# Point mutations in a nanobody against a nuclear transport factor 2 family protein

The target was a bacterial protein of the nuclear transport factor 2 family, or possibly one domain of it. Its binding site combined helix, strand and loop residues, with several methionines lying among other nonpolar and charged side chains. All structures and binding effects described here were computed, and none was measured.

Target sequence: MESHIKDLEEVRSLIQLYIDGANGDVGKLKQAFHPDARMMGHIGPMETYIPITDFFAMIEKQPGMAGPNYQTYVRSIDLAGDAGVAVLVETDYMGCDFVDYFSVAKVGGRWQITNKTYAHTGGQPPGA

Starting nanobody (VHH) sequence: EVQLLESGGGLVQPGGSLRLSCAASGFPIDEFIMSWVRQAPGKGPEWVSGIWGRRGKTYYADSVKGRFTISRDNSKNTLYLQMNSLRAEDTAVYYCARTFWFSKRAIVLYRGQGTLVTVSS

The two are predicted to dock like this:
Amino acid sequence: MESHIKDLEEVRSLIQLYIDGANGDVGKLKQAFHPDARMMGHIGPMETYIPITDFFAMIEKQPGMAGPNYQTYVRSIDLAGDAGVAVLVETDYMGCDFVDYFSVAKVGGRWQITNKTYAHTGGQPPGA
Amino acid sequence: EVQLLESGGGLVQPGGSLRLSCAASGFPIDEFIMSWVRQAPGKGPEWVSGIWGRRGKTYYADSVKGRFTISRDNSKNTLYLQMNSLRAEDTAVYYCARTFWFSKRAIVLYRGQGTLVTVSS
């Protein structure tokens, strides 16, 4: 039997895979996300709703999107049994600030991000 | 198996018009950001126009605004670019693309083979 503390540690490690992967390591992103995951949110006025694999494709084509002032803060991890939500604050990614709301679940014995909902909370993309 | 096939390019004199078409398969175009991107000889790619989402909001580069019109027919899964008042600097290979984001920040995720537009007197 796994303790609640072990589950919290595993989900925190999952979020670290996202942080490292989003700056150019698609292998870590694939390790973090369920393959059927999607992302939804806004960048400025533009609403997005895309399969997570389009985000992976973007990272492959343009690695290094974290800016010189990139910082992250895990605001919360809230788990119940085999499901939960993690909230990540990130600044200076693609010239923008975001808050990411991750749905997480234990699928096939392994924690995975099942969806990313994000809010564009500051900054403006380069060349906007 | 995303596939995009552009057509409608050709030779046209300055001030003329062309209409480009892009047949898409493997995905519904009204659920993604669709763009036209062009590449002039010896230059890098330039985002031209985009259409977003189910509402079909349109965006244009300053260099083509007022002259080009992006549109689509979701029932045929086809994207269009109506190009009017063509200029020599519009000469390029035009690509239909599914992009991440739009405008100058558009990142091409998938594109077709392109269709050549030559504007020459």
């Amino acid at each position: 039997m796994e303790s609640h503390i072990k589950d919290l540690e595993e989900v925190r490690s999952l979020i670290q895979l996202y942080i490292d992967g989003a700056n150019g390591d698609v292998g870590k992103l694939k390790q973090a996300f369920h393959p059927d995951a999607r992302m939804m949110g806004h960048i400025g006025p533009m609403e997005t709703y895309i399969p997570i694999t389009d985000f992976f494709a973007m990272i492959e084509k343009q690695p290094g999107m974290a800016g010189p002032n990139y910082q992250t803060y895990v605001r919360s991890i809230d788990l119940a049994g085999d499901a939960g939500v993690a909230v990540l604050v990130e600044t200076d990614y693609m010239g923008c600030d975001f808050v990411d709301y991750f749905s997480v679940a234990k699928v096939g014995g392994r924690w995975q991000i099942t969806n990313k909902t994000y809010a564009h909370t500051g900054g403006q993309p380069p060349g906007a | 198996e995303v596939q995009l096939l552009e057509s409608g390019g050709g030779l046209v004199q300055p001030g003329g018009s062309l209409r480009l078409s892009c047949a898409a398969s493997g995905f519904p175009i009204d659920e993604f950001i669709m763009s036209w991107v062009r590449q002039a000889p010896g230059k890098g790619p330039e985002w031209v126009s985009g259409i977003w989402g189910r509402r079909g909001k349109t965006y244009y580069a300053d260099s083509v605004k007022g002259r080009f019109t992006i549109s689509r027919d979701n029932s045929k899964n086809t994207l269009y670019l109506q190009m009017n008042s063509l200029r020599a600097e519009d000469t390029a290979v035009y690509y239909c693309a599914r992009t991440f984001w739009f405008s100058k920040r558009a990142i091409v995720l998938y594109r077709g083979q392109g269709t050549l537009v030559t504007v020459s007197s």

Residues were numbered sequentially along each chain, not by an antibody scheme. The starting nanobody met the target mainly through CDR3, the third of its binding loops. Each step made one mutation in the parent sequence, meaning the best design up to that point.

## Step 1: L109V

L109V in CDR3 made the modelled interaction much weaker. Leu109 had rested against Asp54, Ala57 and Met58 on the target helix, and the variant could not be placed reliably. The shorter valine probably could not reach across this patch.

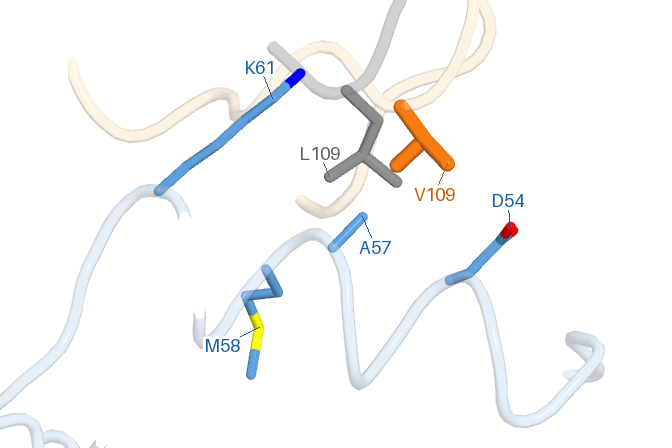
L109V, with the old side chain in gray, the new one in orange, and target Asp54, Ala57, Met58 and Lys61 in blue. These views use one predicted model apiece and draw its polar contacts as dashes; a bond that most other predictions lack is treated as absent in the text.

## Step 2: R98V

The predicted effect of R98V in CDR3 was strongly negative. Arg98 had formed a salt bridge with target Asp54, which an uncharged valine cannot do. No dependable binding arrangement emerged, suggesting that the charge pair helped anchor the loop.

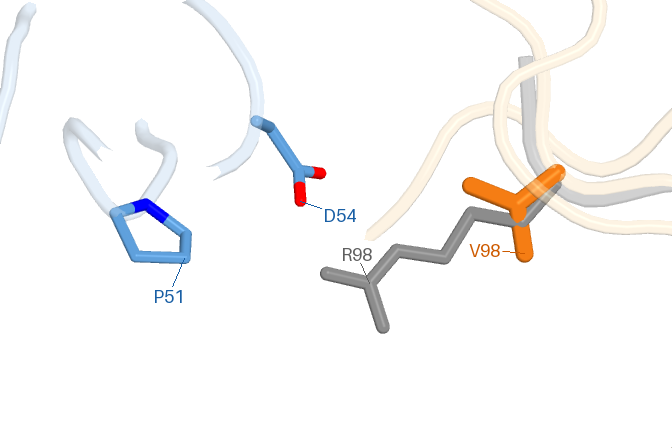
R98V overlaid on the parent pose, with target Pro51 and Asp54.

## Step 3: I107E

With I107E, also in CDR3, the modelled interaction weakened sharply. Ile107 had lain against target Met58, Lys61 and Gln62, whereas the variant's placement was uncertain. Putting a charge beside methionine may have cost more than pairing with the lysine could repay.

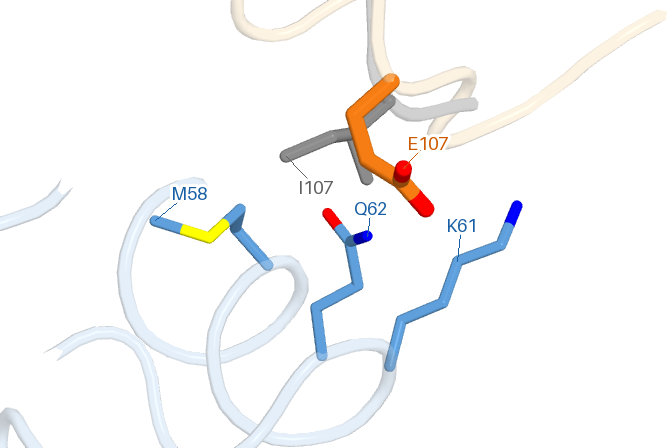
I107E beside target Met58, Lys61 and Gln62.

## Step 4: R105Y

R105Y in CDR3 had an essentially neutral predicted effect and was not retained. Arg105 had contacted target Pro126, while the tyrosine met Ile43 and Pro125. Nanobody Ile33, Tyr59 and Lys104 gained contacts too, so additional contacts did not guarantee a better design.

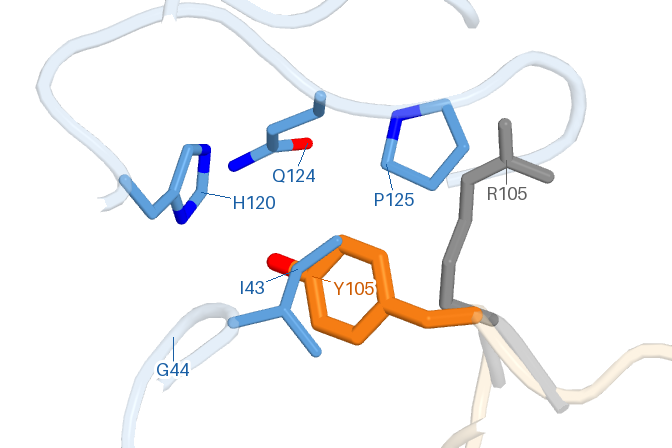
R105Y near target Ile43 and Pro125, with the parent overlaid on the new pose.

## Step 5: K104F

K104F in CDR3 strengthened the modelled interaction, and the variant became the parent sequence. Lys104 had only grazed target Gly127, and the phenylalanine found no consistent partner, but the nanobody shifted. Its Arg55 gained a salt bridge with target Glu47, its Tyr59 reached target Met46, and its Phe102 moved from Met46 to Ile43. Meanwhile, nanobody Trp101 left target Ile43 and Met94. The benefit therefore appeared indirect.

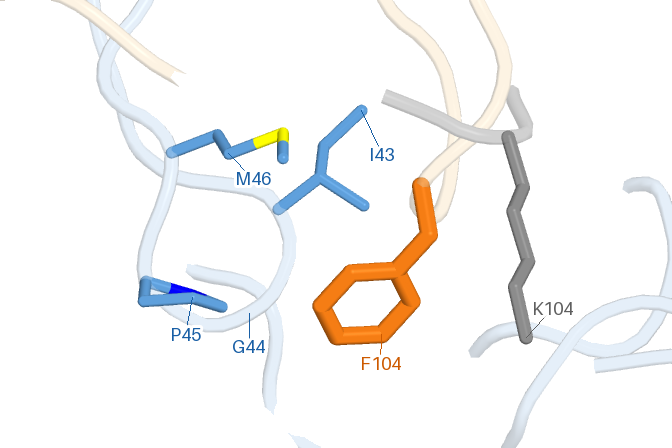
K104F near target Ile43, Pro45 and Met46, with the parent overlaid on the new pose.

## Step 6: F104M

At the same position, F104M had a large negative predicted effect. The methionine variant yielded no trustworthy complex. Because Phe104 had lacked a stable target contact, the contacts did not explain this loss.

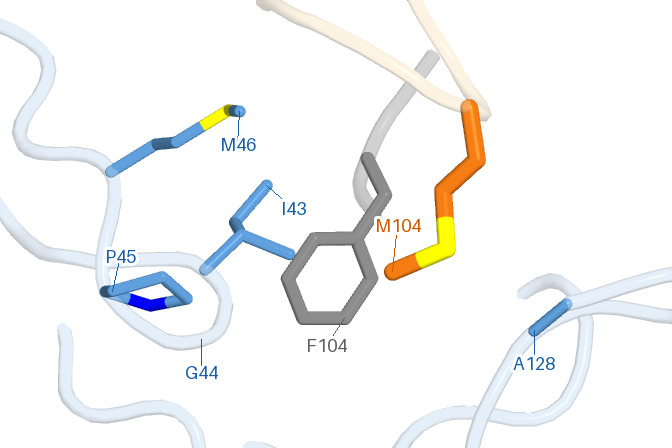
F104M overlaid on the parent pose, with target Ile43, Pro45 and Met46.

## Step 7: F104I

The modelled interaction became much weaker with F104I. Unlike the phenylalanine, Ile104 settled against target Gly127 and Ala128, and the nanobody moved. Some nonpolar contacts returned, but target Glu47 lost both its backbone hydrogen bond with nanobody Trp52 and its salt bridge with Arg55. The aromatic ring may have supported an orientation that lysine, methionine and isoleucine did not.

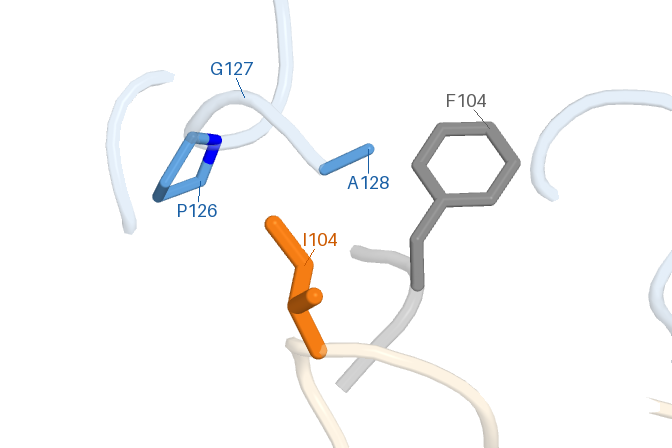
F104I near target Pro126, Gly127 and Ala128, with the parent overlaid on the new pose.

## Step 8: I107L

I107L in CDR3 greatly weakened the modelled interaction. Ile107 had contacted target Met58 and Gln62 in this parent sequence, and no reliable placement was found with leucine. Together with I107E, this suggested a need for isoleucine's branching near the backbone as well as its nonpolar character.

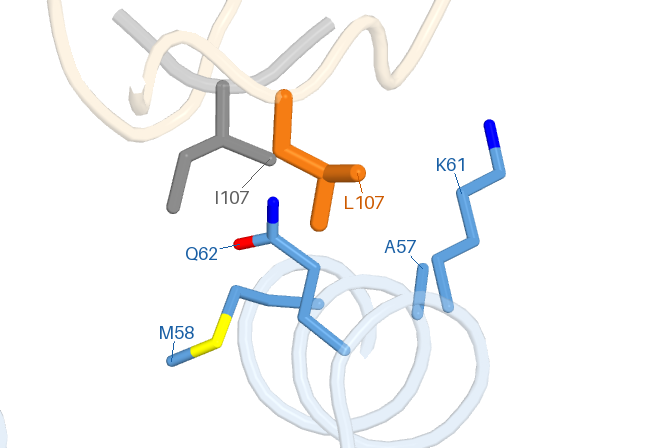
I107L beside target Ala57, Met58, Lys61 and Gln62.

## Step 9: R55K

For R55K in CDR2, the predicted effect was negative. Lysine kept the positive charge but lost the salt bridge with target Glu47 and made no lasting contact instead. Arginine's longer reach and broader hydrogen-bonding group probably suited that glutamate better.

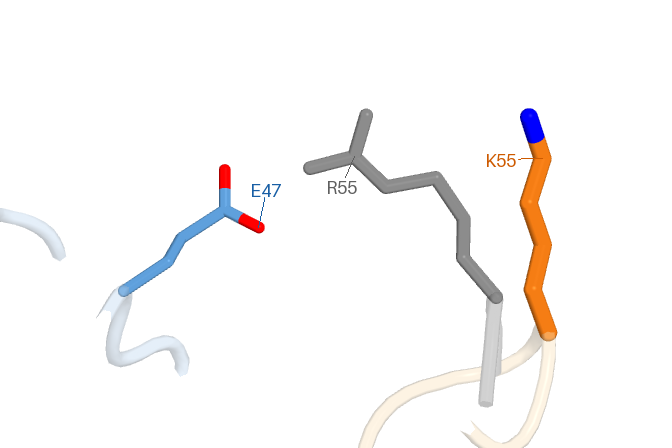
R55K with target Glu47.

## Step 10: W101M

W101M in CDR3 made the modelled interaction much stronger and was carried forward. Both side chains lay against target Met46, so the contact changes arose elsewhere. Nanobody Tyr59 gained a hydrogen bond to the target Glu47 backbone, and Phe102 reached target Cys96 and Pro125, although Phe100 lost target Asp54. The slimmer, more flexible methionine may have let its neighbours settle closer.

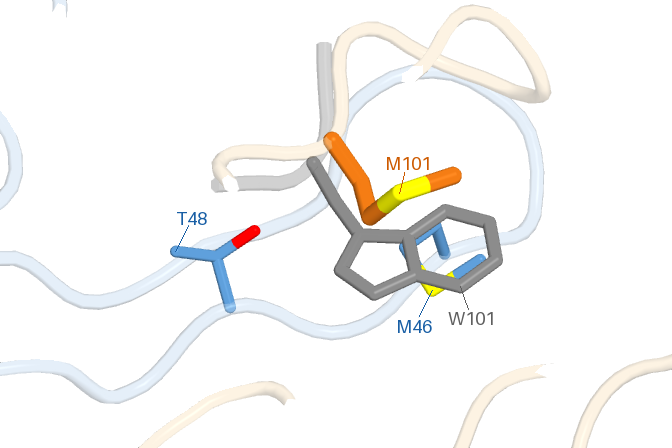
W101M beside target Met46 and Thr48.

## Step 11: F32S

In CDR1, F32S weakened the modelled interaction. Phe32 had covered target Pro51 and Asp54, whereas serine only brushed Asp54. A new hydrogen bond from the nanobody's Glu31 backbone to target Arg38 apparently did not make up for losing the ring against the proline.

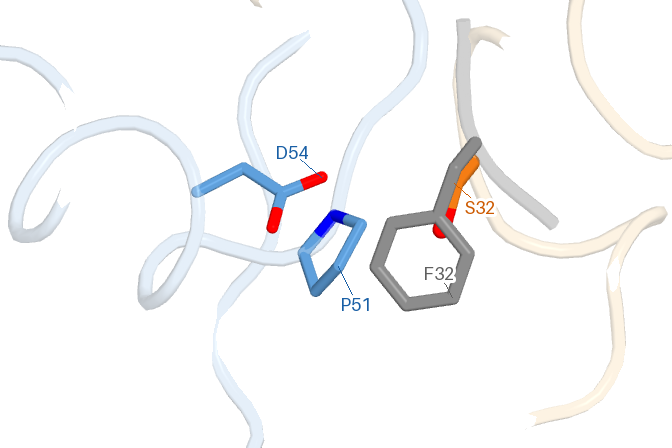
F32S beside target Pro51 and Asp54.

## Step 12: W52S

The predicted effect of W52S in CDR2 was positive, and the mutation joined the parent sequence. Serine gave up tryptophan's packing against target Glu47, Thr48 and Tyr49 but kept a hydrogen bond to the Glu47 backbone. The backbone of nanobody Glu31 also gained a hydrogen bond to target Arg38. Removing the large indole ring may have eased the fit along this strand.

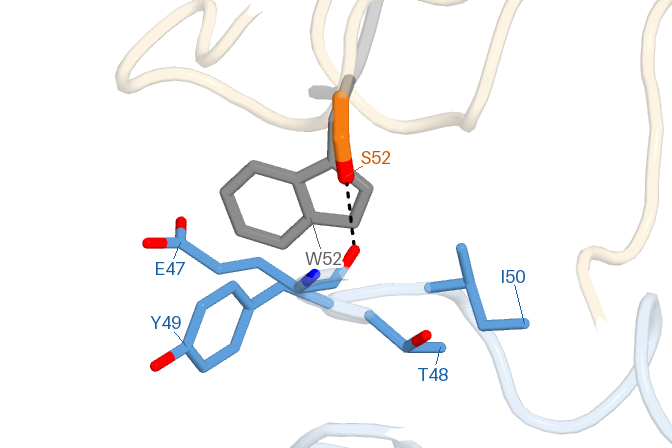
W52S beside target Glu47, Thr48 and Tyr49.

## Step 13: S103G

S103G in CDR3 left the modelled interaction about the same, so serine stayed. Ser103 had leaned on target Pro125, while glycine only skimmed Ile43, Pro45, Met46 and Pro125. Nanobody framework residue Trp47 also lost target Met46. Neither original contact seemed essential.

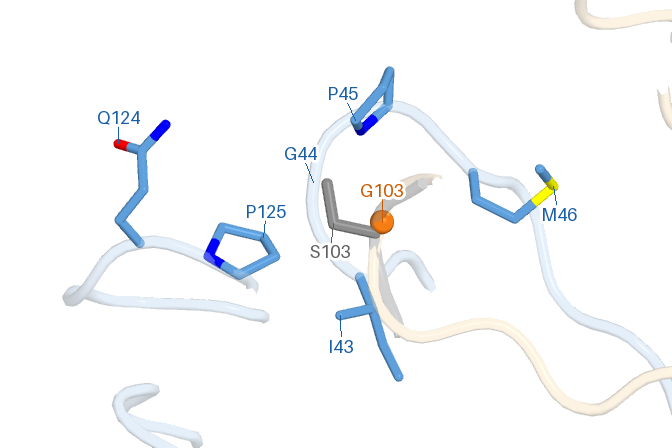
S103G among target Ile43, Pro45, Met46 and Pro125.

## Step 14: L109W

A strongly negative predicted effect followed L109W in CDR3. Leucine had fitted against target Asp54, Ala57 and Met58, but tryptophan gave no credible arrangement. With valine also disfavored, this helical patch appeared to select for size and shape.

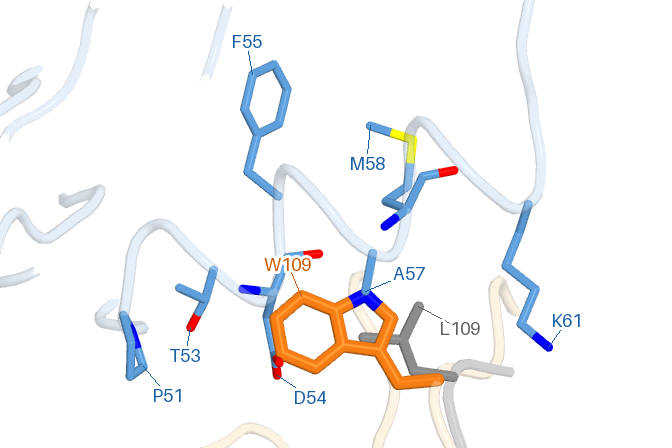
L109W overlaid on the parent pose, with target Asp54, Ala57 and Met58.

## Step 15: I33M

I33M in CDR1 produced no clear predicted change and was not kept. Isoleucine had contacted target Thr48 and Ile50, whereas methionine reached Met46, and nanobody Ser103 picked up target Ile43. One set of contacts plausibly offset the other.

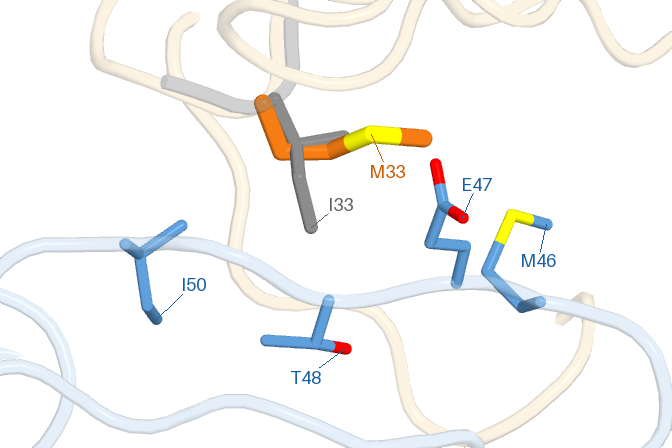
I33M near target Met46, Thr48 and Ile50.

## Step 16: F100L

The modelled interaction was far weaker after F100L in CDR3. Phe100 had spanned target Met39, Ile50, Phe55 and Met58, and leucine retained only Ile50 and Met58. Nanobody Phe102 also lost target Met65, while Phe104 lost its contacts with target Pro45 and Met46. The ring probably filled this hydrophobic pocket and helped seat the rest of the loop.

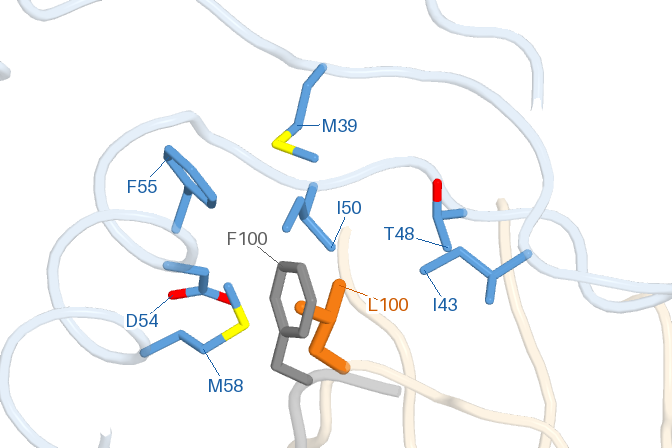
F100L among target Met39, Ile50, Phe55 and Met58.

## Step 17: S52F

S52F in CDR2 was roughly neutral in its predicted effect, leaving the parent sequence unchanged. Phenylalanine traded the hydrogen bond to target Glu47 for contact with Met46, while nanobody Glu31 lost its backbone bond to target Arg38 and Ile33 lost target Thr48. The new packing may have compensated, so the position did not seem to require a small residue.

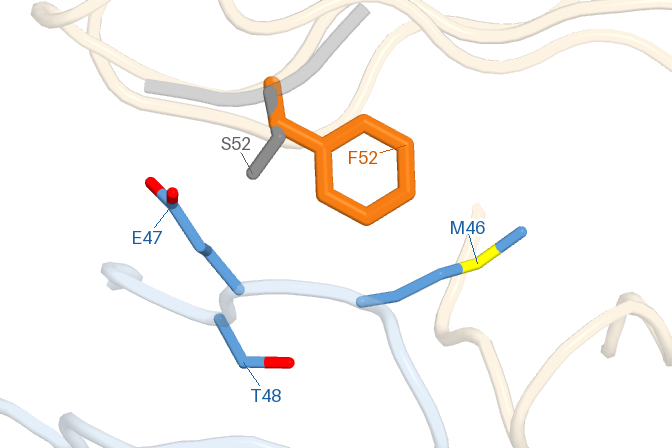
S52F beside target Met46, Glu47 and Thr48.

## The design combining K104F, W101M and W52S

The best design came from step 12 and carried K104F, W101M and W52S. Its modelled interaction was much stronger than that of the starting nanobody, and its interface was predicted with confidence.

Final sequence: EVQLLESGGGLVQPGGSLRLSCAASGFPIDEFIMSWVRQAPGKGPEWVSGISGRRGKTYYADSVKGRFTISRDNSKNTLYLQMNSLRAEDTAVYYCARTFMFSFRAIVLYRGQGTLVTVSS

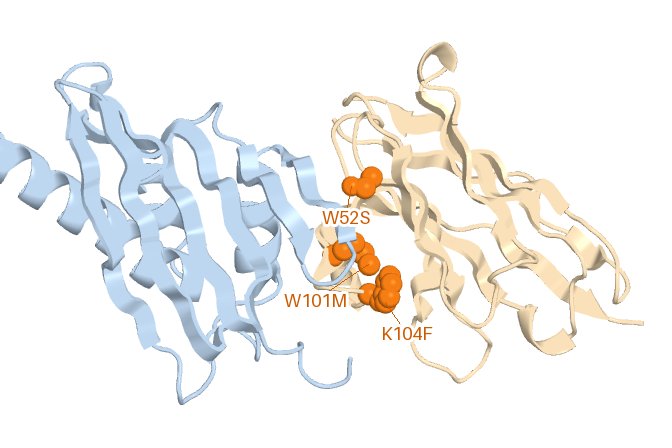
The whole final complex, with the target in pale blue, the nanobody in pale orange, and the side chains from W52S, W101M and K104F as orange spheres.

## What the predictions favored

The predictions favored a closely fitted CDR3 against the target helix. Nanobody position 100 called for an aromatic ring among target Met39, Ile50, Phe55 and Met58, while positions 107 and 109 preferred isoleucine and leucine, respectively, beside Met58. Around this core, nanobody Arg98 and Arg55 paired with target Asp54 and Glu47, and nanobody Phe32 covered target Pro51.

Near target Met46, the preferred nanobody residues were a flexible methionine at 101 and phenylalanine at 104, both apparently acting partly through their neighbours. Position 52 accepted serine or phenylalanine, and positions 33, 103 and 105 each tolerated the one alternative tried.

The predictions argued against tryptophan at nanobody positions 52, 101 and 109, a negative charge at 107, and removal of the rings at 32, 100 and 104. Even the conservative mutations I107L, L109V and R55K weakened the modelled interaction, suggesting that this target wanted the proper shape and reach as well as matching charge or hydrophobicity.